The target was the DNA repair protein homolog YozK from Bacillus subtilis.

Target sequence: MTDYSQFPRENILCVDMKSFYASVSAVAMGLNPLTCYLAVVGNTDRQGSVVLAASPALKKDFGIKTGSRLFEIPEDPRIYIVNPQMKLFIRVSTEITKLFYRFVPEKCVHTYSID

Starting antibody Fv, numbered sequentially along each chain: VH: QVQLQESGPGLVKPSETLSLTCTVSGFSVSLAYWHWVRQAPGKGLEWLGVIDKKGSTTYNTPFTSRLTISVDTSKNQFSLKLSSVTAADTAVYYCARDFFRVIDHWGQGTLVTVSS VL: EIVLTQSPDFQSVTPKEKVTITCRASQSVDVLLHWYQQKPDQSPKLLIKHANQLQSGIPSRFSGSGSGTDFTLTINSLEAEDAATYYCQQGFSLPVTFGQGTKLEIK

Predicted complex (target, then binder):
């Protein structure tokens, strides 16, 4: 039995879905979501298009994050640019939410957009 | 939106130089890699070469002695010259955009016939 | 250079059936395998990039799978307008190479 006296008294589990869409895309491609360089961009024909999601490694090593512009992404052959797969994103988000309901009452689950 | 259009003579005599231009609209040539690909009548796709953002080129091996690809940023164009042509060079020629290792836009193609 | 071999070379199919086209690379291309559709007298059109990433504007009946050396393009419930020649293409290394093509026609 884990000693919980060291934790906050509140029973709140906050799951940060940063890079979620990039991670889902990476896994769908068979890439490691933690180490690959991947950006999700809706329109690659517009230089000012917004990066909708970036993999953790892309953010760490290249400074590209949600809200970056397409023209800010350096030309590096390791970087993948993919379109949003909204049906896939919705399906995976739903399954993750169902998983959380196994551990907490439905009224205690909130989905936040940090951005 | 991004559009590519090939232009140039449709008929070239044997031993002469085939010269084509790809005009790009809706996107700057300086922001992508640019390919030339051809297709002989009834045949598959044959890659000719690519030019990168810095003007460096790579050509498919059979064409290294005859092929020149260049870019003109002031006109937003890139070009192909293929010297010493024969009937075997008769094909539809396509220009194409390579953006982050994906060839995602193609011109409509232009037929070049090599005949006397 | 990396050789891409498609199978079959030709297929005649009934509308609404499932169609599967394969592409085998002579060495690994990781996920840098792309699929194109070419209708008569038209330029190639990108369908699938990075093995299984559907290009914007392409109907969801098209899908791709695979990595490394073995790749598949699937058309789930064929439509009449899908009659075309299909090419795989690797972007892993220069020279860029294409499969020999798979011609698909409607019975």
């Amino acid at each position: 039995m884990t000693d919980y006296s060291q934790f906050p008294r509140e029973n709140i589990l906050c799951v940060d879905m940063k890079s979620f869409y990039a991670s889902v895309s990476a896994v769908a491609m068979g890439l490691n979501p933690l180490t690959c360089y991947l950006a999700v961009v809706g329109n690659t024909d517009r230089q000012g298009s917004v990066v909708l999601a970036a993999s953790p490694a892309l953010k760490k090593d290249f400074g590209i994050k949600t809200g970056s512009r397409l023209f800010e992404i350096p030309e590096d052959p390791r970087i993948y640019i993919v379109n949003p797969q909204m049906k896939l994103f919705i399906r995976v988000s739903t399954e993750i939410t169902k998983l959380f309901y196994r551990f907490v009452p439905e009224k205690c689950v909130h989905t936040y957009s940090i951005d | 939106q991004v559009q590519l259009q090939e232009s140039g003579p449709g008929l070239v005599k044997p031993s002469e130089t085939l010269s084509l231009t790809c005009t790009v609209s809706g996107f700057s040539v300086s922001l992508a890699y640019w390919h030339w690909v051809r297709q002989a009548p009834g045949k598959g796709l044959e890659w000719l070469g690519v030019i990168d953002k810095k003007g460096s080129t790579t050509y498919n091996t059979p064409f290294t002695s005859r092929l020149t690809i260049s870019v003109d940023t002031s006109k937003n164009q890139f070009s192909l010259k293929l010297s010493s042509v024969t009937a075997a060079d008769t094909a539809v020629y396509y220009c194409a955009r390579d953006f982050f290792r994906v060839i995602d836009h193609w011109g409509q193609g232009t037929l070049v016939t090599v005949s006397s | 250079e990396i050789v891409l071999t498609q199978s079959p070379d030709f297929q005649s199919v009934t509308p609404k059936e499932k169609v599967t086209i394969t592409c085998r690379a002579s060495q690994s291309v990781d996920v840098l395998l792309h699929w194109y559709q070419q209708k008569p007298d038209q330029s190639p059109k990108l369908l699938i990039k990075h093995a299984n990433q559907l290009q914007s504007g392409i109907p969801s009946r098209f899908s791709g799978s695979g990595s490394g050396t073995d790749f598949t393009l699937t058309i789930n419930s064929l439509e009449a307008e899908d009659a075309a020649t299909y090419y795989c293409q690797q972007g892993f290394s220069l020279p860029v190479t294409f499969g020999q093509g798979t011609k698909l026609e409607i019975k």

All structures and outcomes here were computational predictions, and none was checked by experiment.

With VH F100→Y in place, predicted binding fell sharply. In the starting design, this CDR-H3 phenylalanine lay against target I73, I79 and I81. Tyrosine added only a hydroxyl, which may have been hard to accommodate among these isoleucines in this background. The variant could not be placed reliably on the target, so the cause remained uncertain, and the starting design stayed the running best.

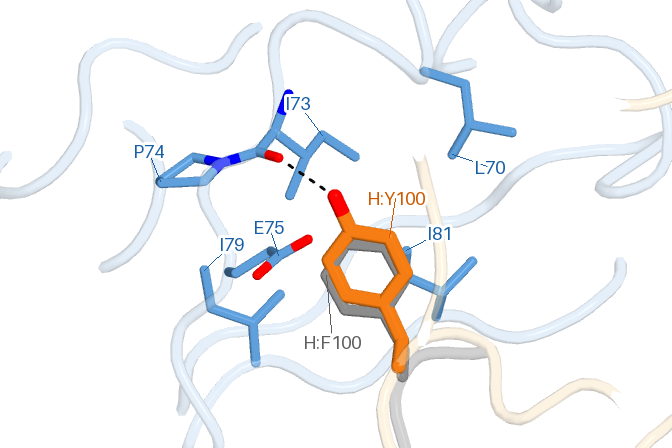
VH F100→Y with target L70, I73, P74, E75, I79 and I81; the old side chain is gray, the new one orange and the target residues blue. Each close-up shows one of several predicted models, with close polar atoms joined by dashes; the text goes by what most predictions agree on, which may be fewer bonds.

VH L31→Q + VH R101→S + VL K49→M + VL Q55→D was expected to lower affinity greatly. Beforehand, VH L31 touched target Q47, and VH R101 rested on target P77 and hydrogen-bonded to its backbone. VL K49 hydrogen-bonded to target N83, which VL Q55 only grazed. Losing these polar bonds may have mattered, but no dependable binding mode emerged and no single mutation could be blamed. The set was dropped.

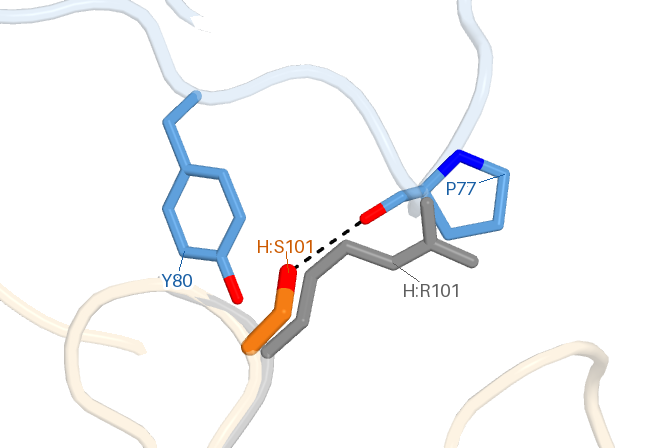
VH R101→S with target P77 and Y80, the earlier binder superposed on the new pose.

The model suggested that VH L31→G + VH Y33→S + VH F100→Y + VL L32→W left affinity higher than before. The smaller VH G31 and S33 gave up contacts with target Q47 and E75, respectively. VH Y100 lay against target I73 and I81 and hydrogen-bonded to the I73 backbone. Where VL L32 had scarcely reached target Y80, the larger tryptophan packed against it and formed a hydrogen bond. Because the tyrosine had fared badly alone, its effect evidently depended on the accompanying mutations, although none could be credited individually. All four were carried forward.

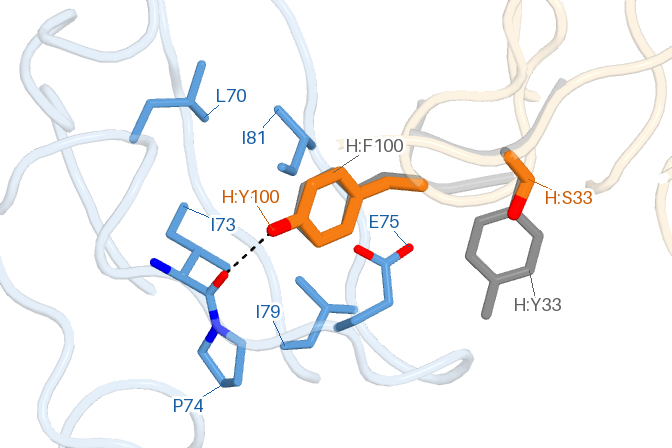
VH F100→Y and VH Y33→S with target L70, I73, P74, E75, I79 and I81.

In the predictions, VH K53→R + VH R101→W + VL W32→D + VL Q53→T appeared to compromise binding severely. The replaced side chains had provided a salt bridge to target E75 (VH K53), a bond to the target P77 backbone (VH R101), and packing against target Y80 (VL W32) and target M29 and V82 (VL Q53). A small, charged aspartate was probably a poor substitute for the indole, but the complex was too uncertain to separate the effects. None was kept.

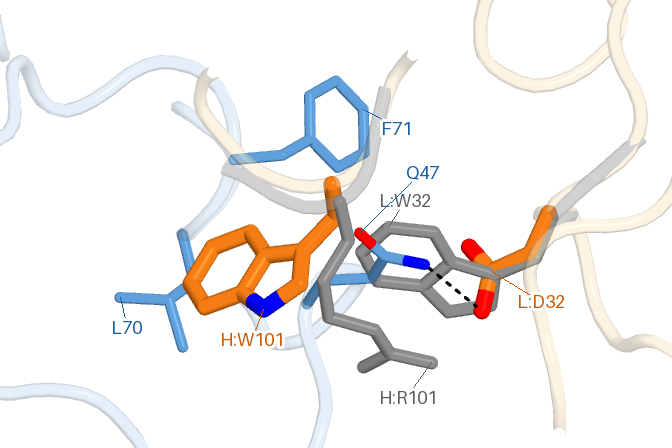
VH R101→W and VL W32→D with target Q47, L70 and F71, the earlier binder superposed on the new pose.

Carrying VL V31→I, the binder formed a modelled interaction stronger than that of the running best. This CDR-L1 valine had touched target M29 and Y80. Isoleucine, one carbon larger, kept both and also reached target L31, plausibly burying more nonpolar surface. The mutation was retained.

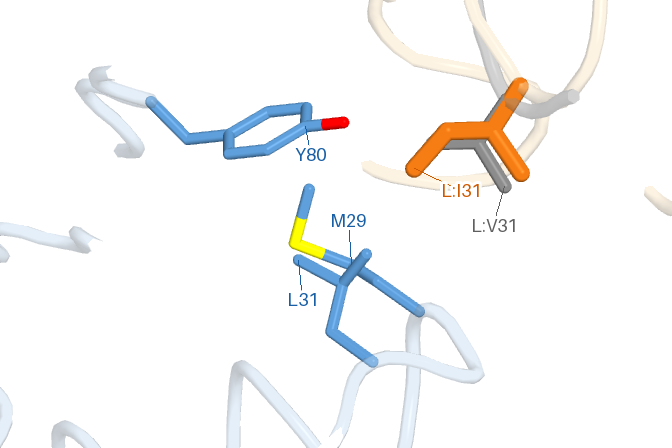
VL V31→I with target M29, L31 and Y80.

With VH F27→T in place, computed binding fell. The CDR-H1 ring had rested on target Q47, which the short threonine hardly reached. VH R97 also lost its bond to the target T44 backbone and its salt bridge to target D45, and VH F99 lost contact with T44. The phenylalanine therefore seemed to support its neighbours against this target loop, and it stayed.

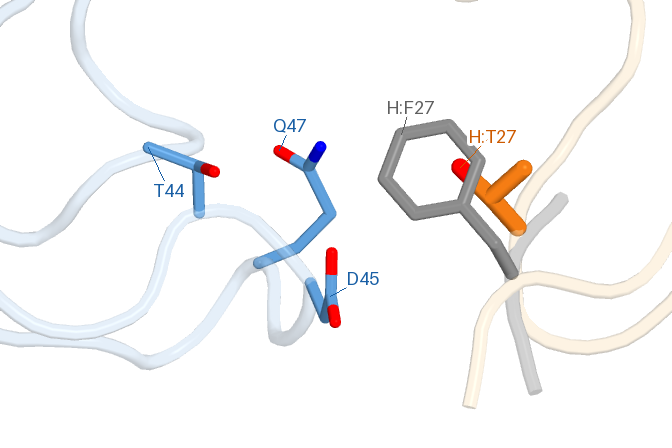
VH F27→T with target T44, D45 and Q47.

VH F99→L, in CDR-H3, was expected to leave affinity essentially intact. Leucine kept the contact with target T44 but not with L70. VH Y100 took up packing and backbone bonding at target L70 while leaving I79, VH F27 reached target R46, and VH H105 disengaged from target D45. These shifts may have offset one another, and the running best was unchanged.

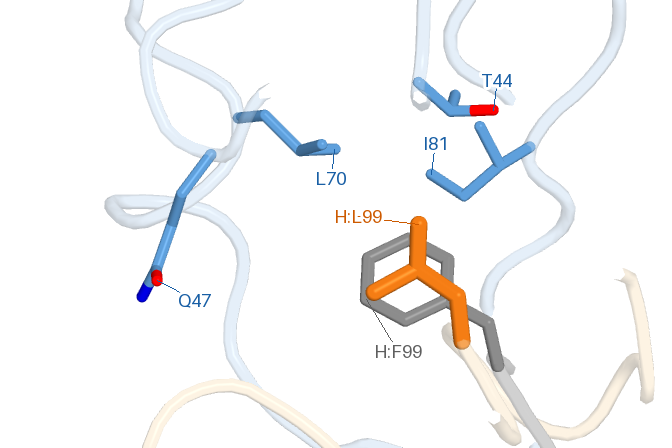
VH F99→L with target T44, Q47, L70 and I81.

The model suggested that VL Q53→W left affinity far higher than before. In the running best, this CDR-L2 glutamine touched only target M29. Tryptophan spread across the target's helical residues S25, M29 and L88, strand residue V82 and loop residue Q85, and hydrogen-bonded to the N83 backbone. A broad ring with its own hydrogen-bond donor apparently suited this partly nonpolar surface. Elsewhere, VH F27 reached target D45, VH R97 gained a bond to target T44 and VL K49 met target V82, while VH H105 stopped packing against D45. This variant became the running best.

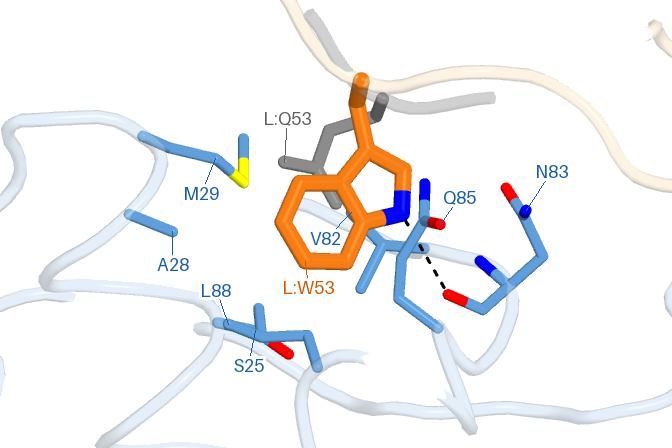
VL Q53→W with target S25, A28, M29, V82, N83, Q85 and L88.

As computed, VH Y100→M appeared to compromise binding. The tyrosine had lain against target I73, I79 and I81 and hydrogen-bonded to the backbones of I73 and P74. Methionine kept only I79 and I81, and VH R97 lost a bond to target T44. A flexible chain seemed to cover this patch less well than a ring, and the mutation was discarded.

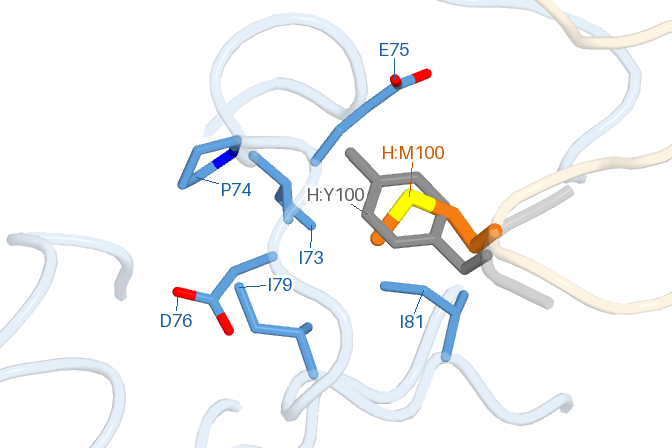
VH Y100→M with target I73, P74, E75, D76, I79 and I81.

Carrying VL K49→M, the binder formed a predicted interaction that roughly matched that of the running best. The framework lysine had hydrogen-bonded to the target I81 backbone and leaned on V82. Methionine preserved only the packing, suggesting that the bond was dispensable. VH F27 and Y100 gained contacts with target R46 and P74, respectively, while VH K53 lost its salt bridge to target E75. The lysine was kept.

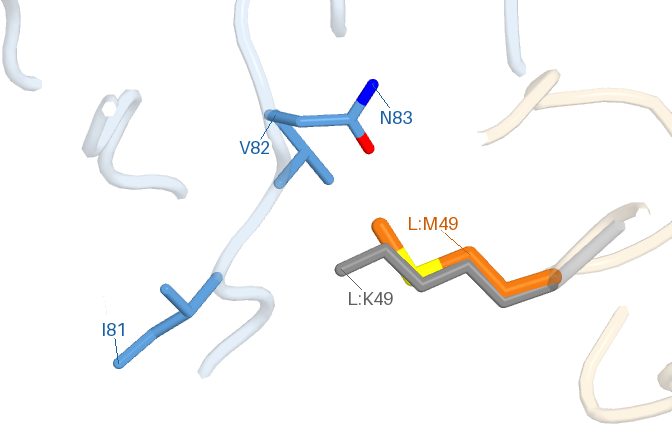
VL K49→M with target I81, V82 and N83.

With VH H105→R in place, modelled binding stayed about level. The CDR-H3 histidine's hydrogen bond to target D45 became a salt bridge, the VH V2 backbone also bonded to D45, and VH Y100 touched target P74. The new charge pair may have added little because VH R97 already paired with that aspartate. The mutation was not adopted.

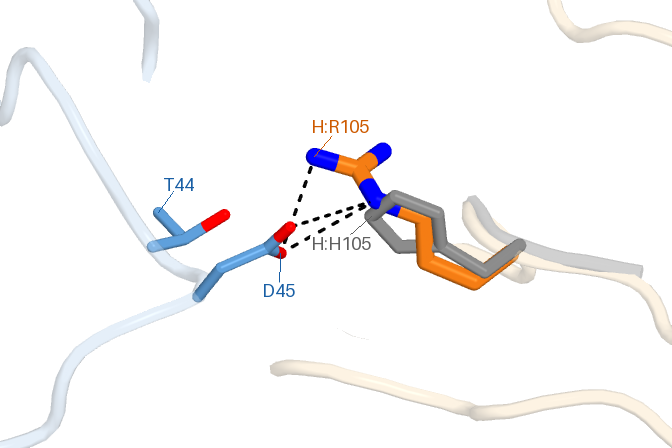
VH H105→R with target T44 and D45.

VH Y100→F was expected to leave affinity about unchanged. Removing the hydroxyl cost the bonds to the target I73 and P74 backbones, but the ring lay against I73, P74, I79 and I81. The VH V2 backbone gained a bond to target D45, whereas VH K53 lost its salt bridge to target E75 and VL W53 lost target L88. In this background the ring seemed to matter more than the hydroxyl. The running best kept tyrosine.

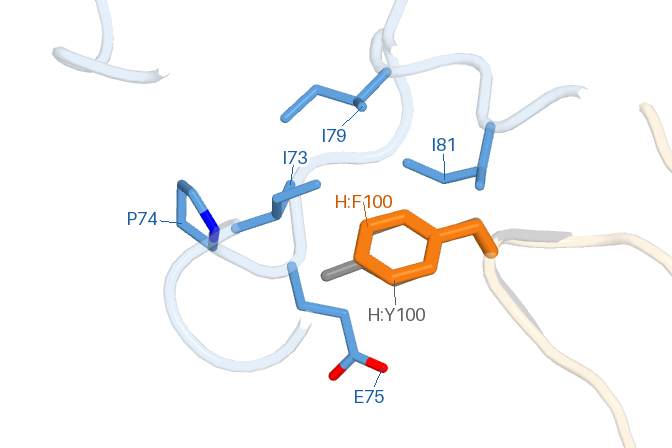
VH Y100→F with target I73, P74, E75, I79 and I81.

The model suggested that VH Y100→F + VH R101→P + VL W53→Q + VL Q55→L left affinity far lower than before. No trustworthy arrangement of the complex was obtained. The phenylalanine had been neutral alone, and VL Q55 had only brushed target N83. Likelier causes were the loss of the broad VL W53 contact and the proline, which removed the arginine bound to target P77 and could have distorted CDR-H3. The set was rejected.

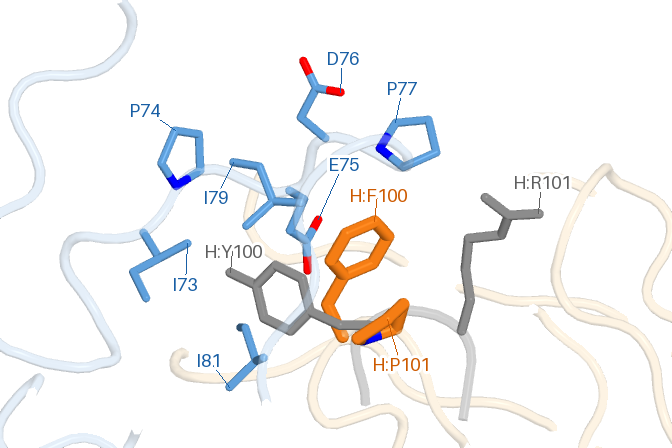
VH Y100→F and VH R101→P with target I73, P74, E75, D76, P77, I79 and I81.

In the calculations, VH Y100→L appeared to weaken binding greatly. Leucine touched target E75 and I81 but lost I73, I79 and the backbone bonds. VH R101 lost its bond to target P77, and VH R97 a bond to target T44. New contacts from VH G31, VH H105 and VL W53 to target Q47, D45 and N83, respectively, did not compensate. The short, branched side chain probably could not span the isoleucine patch, and tyrosine remained.

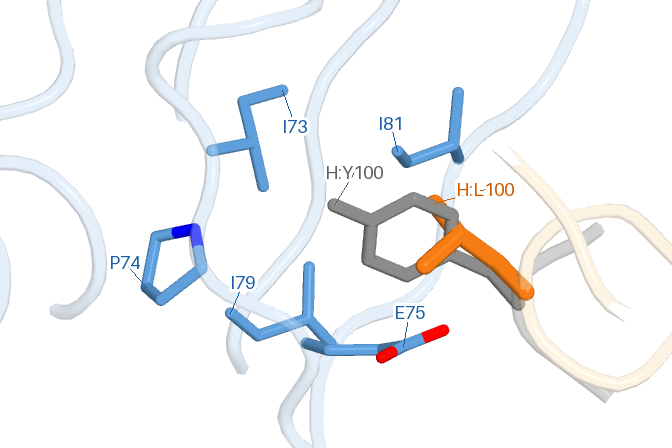
VH Y100→L with target I73, P74, E75, I79 and I81.

The best design overall carried VH L31→G + VH Y33→S + VH F100→Y + VL V31→I + VL L32→W + VL Q53→W. It was predicted to bind far better than the starting design, with a confidently modelled interface.

Final sequence: VH: QVQLQESGPGLVKPSETLSLTCTVSGFSVSGASWHWVRQAPGKGLEWLGVIDKKGSTTYNTPFTSRLTISVDTSKNQFSLKLSSVTAADTAVYYCARDFYRVIDHWGQGTLVTVSS VL: EIVLTQSPDFQSVTPKEKVTITCRASQSVDIWLHWYQQKPDQSPKLLIKHANWLQSGIPSRFSGSGSGTDFTLTINSLEAEDAATYYCQQGFSLPVTFGQGTKLEIK

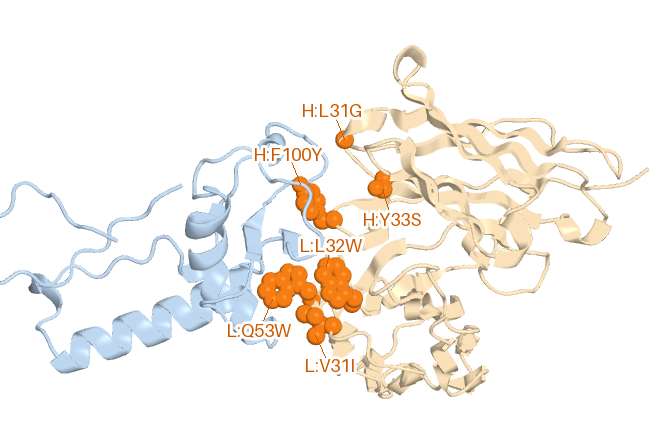
The whole final complex, with the target pale blue, the binder pale orange and the side chains that differ from the start as orange spheres.

The predictions favored large, mostly nonpolar side chains over the target's hydrophobic patches. The clearest was tryptophan at VL 53, covering the surface around target M29 and V82, followed by isoleucine at VL 31 against target M29, L31 and Y80. Tryptophan at VL 32 also engaged Y80, although its contribution was never isolated. VH 100 called for an aromatic ring over target I73, I79 and I81, with tyrosine tolerated only alongside other mutations. At the target loop around T44, D45 and Q47, the favored arrangement kept VH F27 and R97, while VH R101 held target P77 and was replaced only within combinations that fared badly. Leucine at VH 99, arginine at VH 105 and methionine at VL 49 brought no predicted gain. The predictions argued against methionine or leucine at VH 100, a small polar residue at VH 27, and combinations that stripped several established contacts without supplying new ones.